# A minibinder against a Marinobacter rhodanese-related sulfurtransferase

The target, a rhodanese-related sulfurtransferase from Marinobacter, or possibly one domain of it: MEQVITKKVQPEQVHERVAAGAVLVDVREHDYYSRFHLPEAINISVRAINLQAPDVLTDRDQEIICYCNGGTRGPRAAKALMELGYRNVAVLDGGLRRSMSMFEGQ

The 67-residue starting binder: QYREKIVTVTFPALDDPKRLIRVRVKVRQDLETGYRFLEIEEASASDDEVEKSFGIIPEAVKAKLSQ

The two are predicted to dock like this:
Amino acid sequence: MEQVITKKVQPEQVHERVAAGAVLVDVREHDYYSRFHLPEAINISVRAINLQAPDVLTDRDQEIICYCNGGTRGPRAAKALMELGYRNVAVLDGGLRRSMSMFEGQ
Amino acid sequence: QYREKIVTVTFPALDDPKRLIRVRVKVRQDLETGYRFLEIEEASASDDEVEKSFGIIPEAVKAKLSQ
Repeated sequence: MEQVITKKVQPEQVHERVAAGAVLVDVREHDYYSRFHLPEAINISVRAINLQAPDVLTDRDQEIICYCNGGTRGPRAAKALMELGYRNVAVLDGGLRRSMSMFEGQ
Repeated sequence: QYREKIVTVTFPALDDPKRLIRVRVKVRQDLETGYRFLEIEEASASDDEVEKSFGIIPEAVKAKLSQ
């Protein structure tokens, strides 16, 4: 049994990381994503990571920041991505409950 | 470099427009960029119901801050 220590990104860091090339991944089910998601986020549900991530996230070295509403789906998705070989995976600390953001001009 | 403000917003529940959901939101604003972060501190609804309202909450906060 292996427990993965997941790197966390704080809400204050998100816009800077995305500007530097990080990809935000909303790992909730599509219905939640379609109602609201962080600007520029793509959606790959935690259940679909193994099937869909290789086709969408083609750069194994790109920073990937997973988020959910604040529960366990983010960490679970990050673990799945790391097991697939993604080398720079983080989770948005506290998920949407702590970091809903409003970009100017969104 | 952050300004913080707490606002309370109220909006109709999605499944019953006569029932009002009340959410207490901490707003932190980066004074250099103007970027705002919203943190939900307290809500009069379940976590699921709040999550379904994530699209509503930022708009309600913007309206409150414009008063």

The structures and binding effects described here were computed rather than measured.

The binder's third strand paired with target residues R97 to M102, while its helix lay across the target's R28, Y32, F36 and N69. Its first two strands reached the target's E12. Each step tested one swap against the baseline, the best design up to that point.

## The helix face

In the presence of E to R at position 51, in the binder's helix, predicted binding appeared diminished. The glutamate had formed salt bridges with the target's R28 and R73, hydrogen-bonded to N69 and rested against Y32. With arginine, no reliable bound structure emerged, plausibly because like charges now faced each other. The swap was dropped.

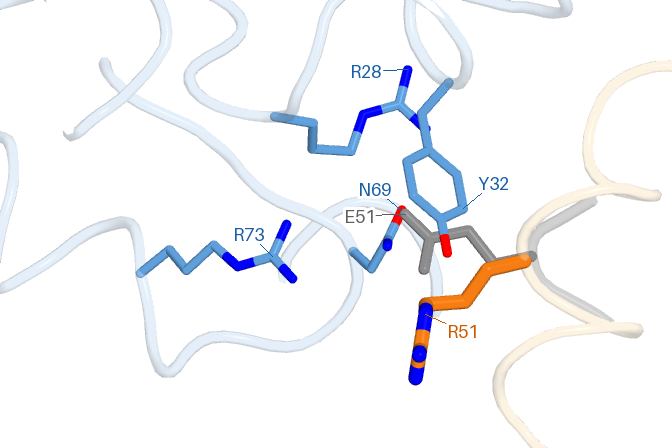
E to R at position 51 near target R28, Y32, N69 and R73, with the old side chain gray, the new one orange and target residues blue. Throughout, dashed lines are the polar contacts of just the one model drawn; the description keeps to bonds found in a majority of the models.

As for P to F at position 58, further along the helix, the binder ended up binding better in the model. Proline had only grazed the target's F36, M100 and M102, whereas phenylalanine packed against F36, S101 and M102. The ring probably filled a hydrophobic gap, and removing proline may also have steadied the helix. This became the baseline.

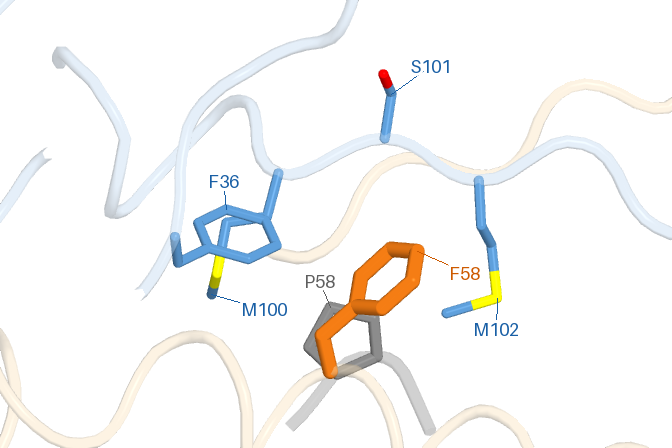
P to F at position 58, with target F36, M100, S101 and M102.

## The paired strand and its surroundings

According to the structural model, G to V at position 34, in the third strand, left binding essentially unaffected. Glycine had brushed target residues M102 to E104. Valine leaned on F103 and made a backbone hydrogen bond with E104, and the binder's Y2 gained a hydrogen bond to the target's E12. These additions brought no clear benefit, so glycine stayed.

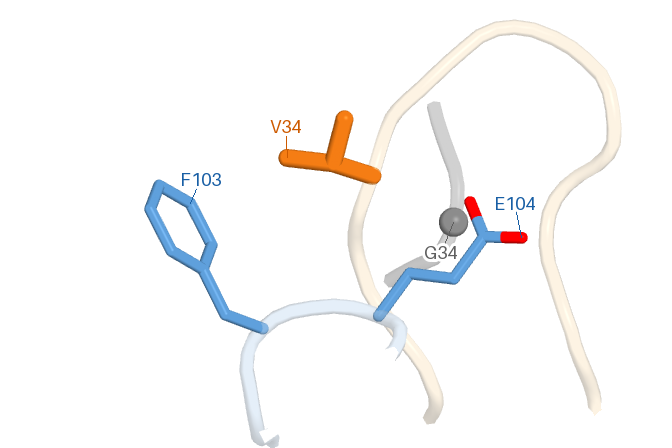
G to V at position 34, with target F103 and E104.

Introducing V to F at position 61, in the helix, gave looser predicted binding. Valine had made no lasting target contact. Phenylalanine reached the target's M102, but the binder's L38 lost its hold on that methionine, suggesting that the ring displaced a useful contact. Valine was kept.

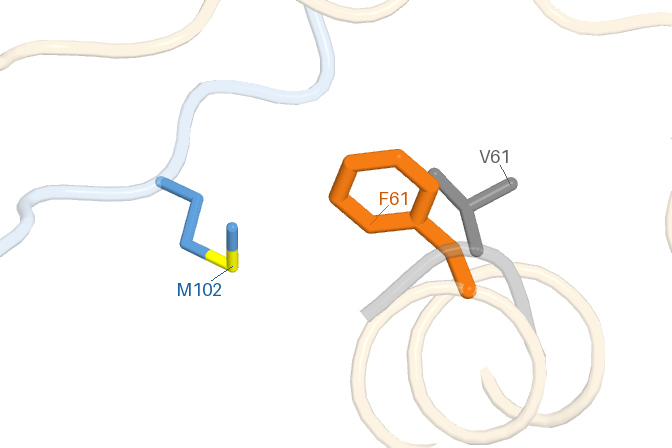
V to F at position 61, with target M102.

For R to E at position 36, in the third strand, the computed verdict was impairment. Both residues lay against the target's M102 and bonded to its backbone, but only arginine touched E104. An acid may be unwelcome near that glutamate. The binder's Y35 picked up contacts with target E104 and G105, but the swap was discarded.

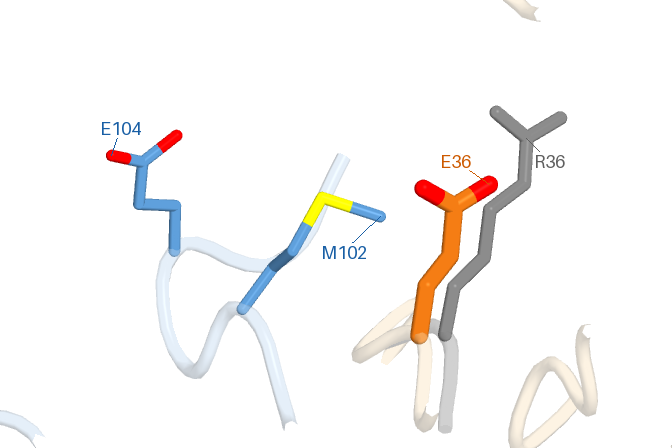
R to E at position 36, with target M102 and E104.

The variant with L to G at position 38, in the same strand, lost predicted affinity and was set aside. Leucine had packed against the target's M100 and M102. Glycine preserved backbone pairing but had no side chain to cover them, and although the binder's I57 now met M100, its F37 and K62 lost contacts. Pairing alone seemed unable to replace hydrophobic packing.

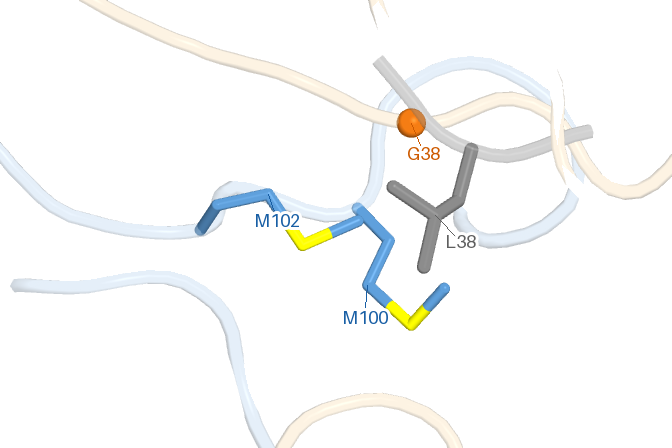
L to G at position 38, with target M100 and M102.

## Around the target's E12 and R98

With Y in place of R at position 28, in the binder's second strand, modelled binding appeared weaker. Arginine had formed a salt bridge with the target's E12, while tyrosine found no stable partner. Losing the charge pair probably outweighed a new contact between binder F37 and target S99. Arginine remained.

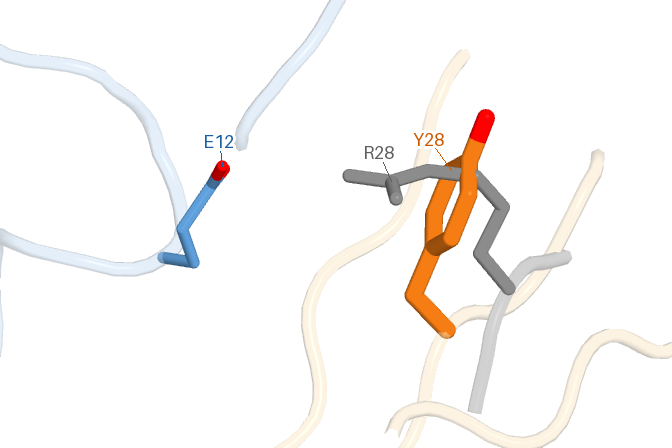
R to Y at binder position 28, with target E12.

As for T to I at position 33, in the loop before the third strand, the binder was predicted to bind about as well as before. Threonine had skimmed the target's F103, and isoleucine only skimmed F103 and E12, apparently burying little extra surface. The binder's Y35 gained a contact with target M102, but the baseline stood.

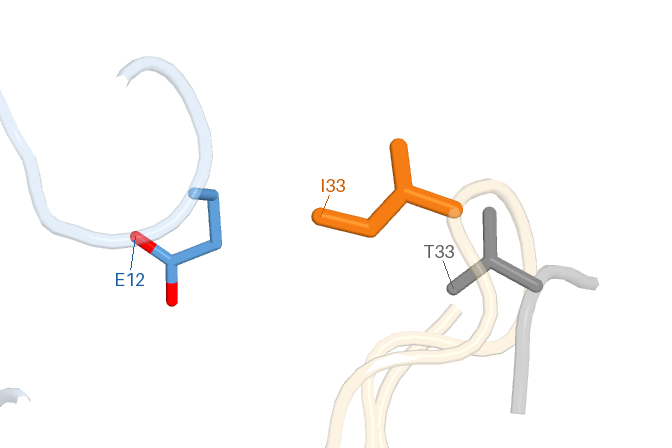
T to I at position 33, with target E12.

According to the model, E to W at position 39, in the third strand, decreased binding. Both side chains lay against the target's R98, so the contacts did not explain the result. One possibility is that a negative charge suited this arginine-rich stretch better than a bulky ring. Glutamate was retained.

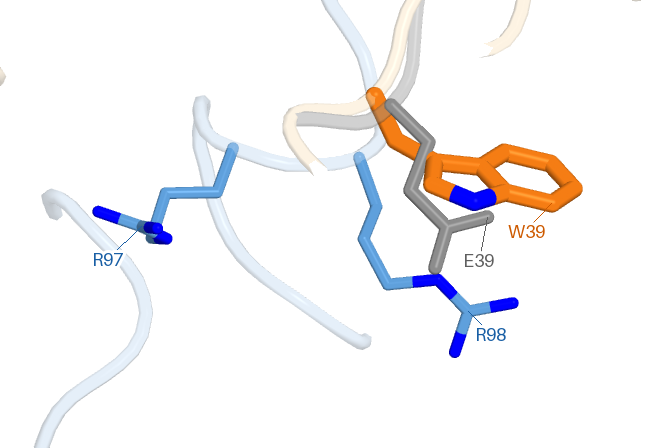
E to W at position 39, with target R97 and R98.

## The near end of the helix and the rim

When we introduced D to F at position 47, early in the helix, we saw looser computed binding. Aspartate's salt bridge with the target's R97 gave way to ring contacts with N69 and R97. These polar partners were probably better served by a charge, and the swap was dropped.

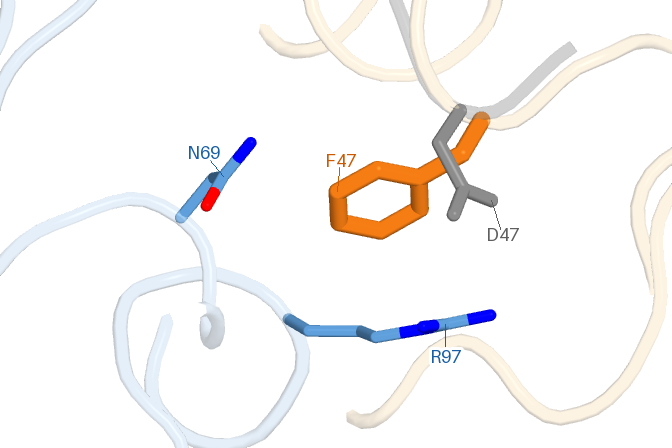
D to F at position 47, with target N69 and R97.

For K to L at position 52, also in the helix, the predicted verdict was no real change. Lysine had rested on the target's Y32, and leucine touched both Y32 and R35. Meanwhile binder R36 lost target E104 and binder K62 lost target M102, perhaps offsetting the gain. Lysine stayed.

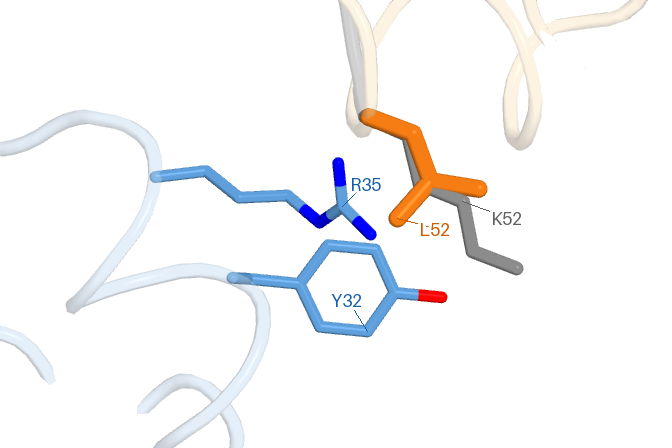
K to L at position 52, with target Y32 and R35.

The variant with T to W at position 33, back in the loop, lost affinity in the model and was not kept. Threonine's faint touch on the target's F103 disappeared, and tryptophan made no consistent contact. That small loss hardly explained the result, though the loop may have accommodated isoleucine more easily than so large a ring.

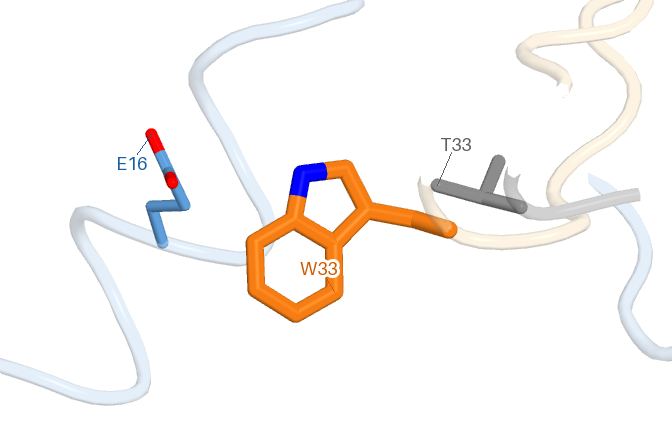
T to W at position 33, with target E16.

## The middle of the helix and the first strand

In the presence of F to E at position 54, mid-helix, predicted binding appeared greatly diminished. Phenylalanine had nestled among the target's F36, N69, L96, R97 and M100. With glutamate, the model could not place the binder confidently, probably because a charge was costly in this largely hydrophobic pocket. The baseline held.

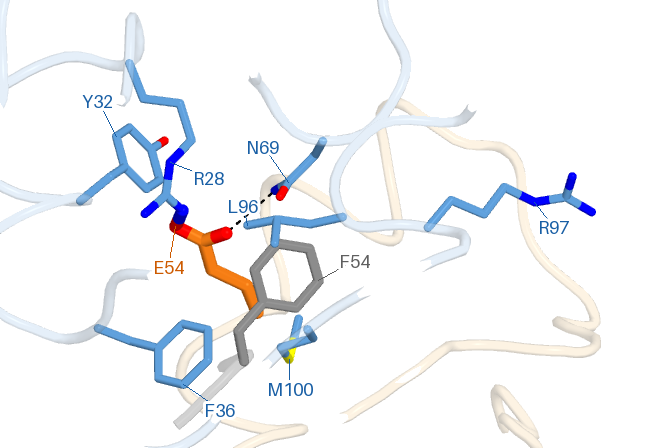
F to E at position 54, with target R28, Y32, F36, N69, L96, R97 and M100.

As for Y to E at position 2, in the first strand, the binder ended up with about the same modelled binding. Neither residue held a persistent target contact here, which may explain the tolerance. Binder D30 gained a contact with target E12, while binder R36 lost target E104. Tyrosine was kept.

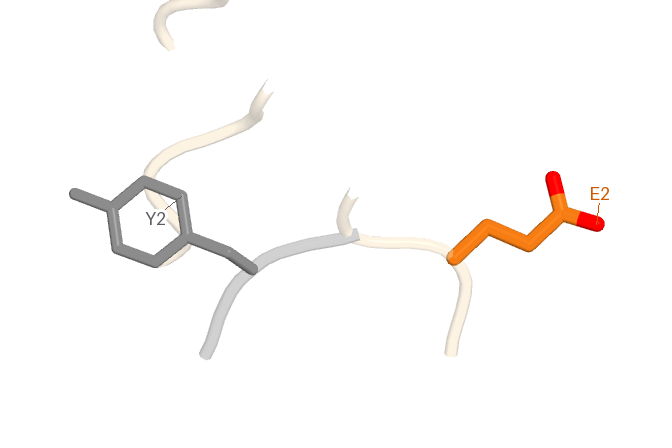
Y to E at position 2, with the old binder laid onto the new pose and no target residue near enough to draw.

According to the structural model, F to Y at position 54 increased binding. Tyrosine kept the helix's ring contacts with the target's F36, N69, L96 and M100, gave up R97, and added a hydrogen bond to N69. Binder D48 also settled against target Y32, although binder E51 lost its salt bridge to target R73. Unlike glutamate, tyrosine seemed to offer a polar group without sacrificing hydrophobic packing. It entered the baseline, alongside F58.

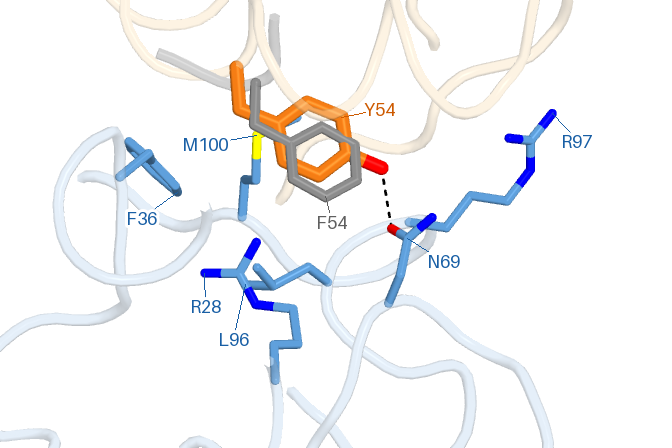
F to Y at position 54, with target R28, F36, N69, L96, R97 and M100.

## Beside the target's R97 and Y32

Introducing I to L at position 40, in the third strand, gave looser predicted binding. Leucine kept the backbone bond to the target's R97 and the contact with M100, but no longer packed against R97. Isoleucine, which branches next to the backbone and favors strands, probably fitted better. It stayed.

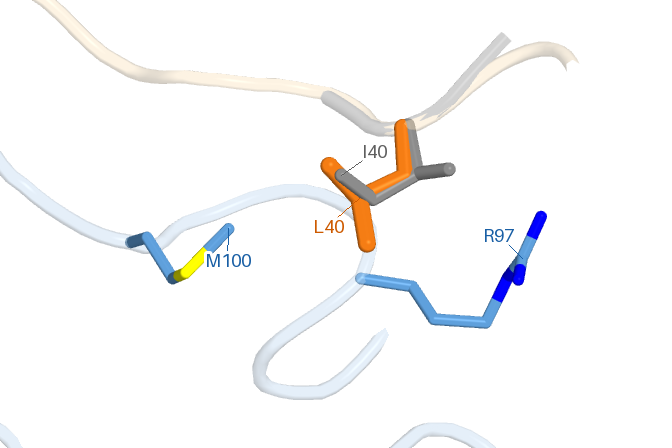
I to L at position 40, with target R97 and M100.

For E to G at position 41, next along the strand, the computed verdict was improvement. Glutamate had no stable target contact, and glycine only brushed the target's R97. However, binder E39 regained a salt bridge with target R98 that the starting design had shown. Removing a neighboring acid or relaxing the backbone may have allowed this. The swap joined the baseline.

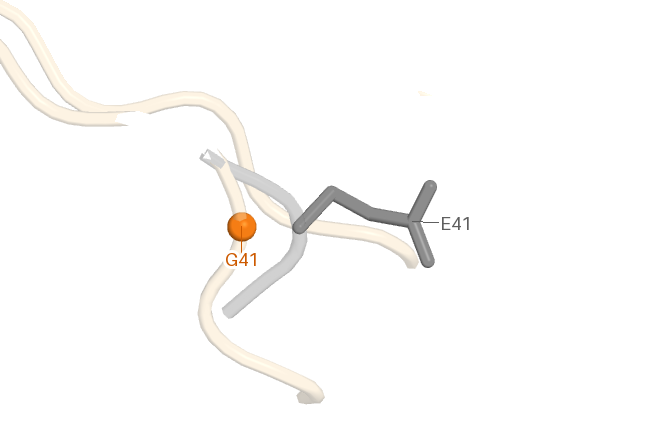
E to G at position 41, with no target residue near enough to draw.

The variant with D to E at position 48, in the helix, kept its predicted affinity. Both acids hydrogen-bonded to the target's Y32, which may have been what mattered. Glutamate lost the packing against that ring, while binder K62 gained a hydrogen bond to the backbone of target Q106. Aspartate remained.

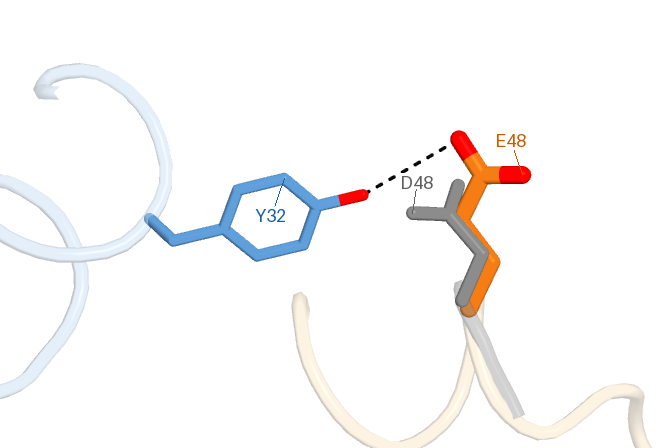
D to E at position 48, with target Y32.

## The whole interface

The best design carried P to F at position 58, F to Y at position 54 and E to G at position 41. It was predicted to bind far better than the start, with a confidently modelled interface.

Its sequence: QYREKIVTVTFPALDDPKRLIRVRVKVRQDLETGYRFLEIGEASASDDEVEKSYGIIFEAVKAKLSQ

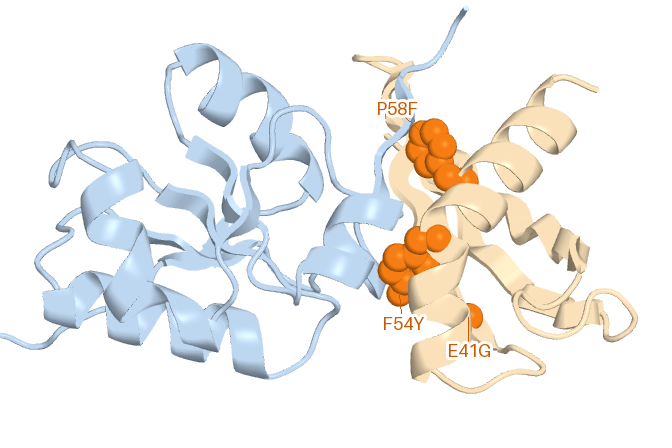
The final complex, with the target pale blue, the binder pale orange and the side chains that differ from the start shown as orange spheres.

The predictions favored a binder strand paired with target residues R97 to E104, with hydrophobic L38 and I40 covering the target's methionines. On the helix they favored aromatic rings: Y54 against target F36, L96 and M100, with a hydrogen bond to N69, and F58 against F36 and M102.

Around that core, they favored complementary charges: binder E39, D47 and E51 facing target R98, R97 and R28 respectively, and binder R28 and R36 toward target E12 and E104. Glycine suited binder position 41, while positions 2, 34, 48 and 52 tolerated the swaps tried.

They disfavored an acid at binder position 54 most strongly. They also argued against reversing the charges at 36 and 51, replacing the charged residues at 28, 39 or 47 with rings, removing the side chain at 38, using leucine at 40, and adding large rings at 33 or 61.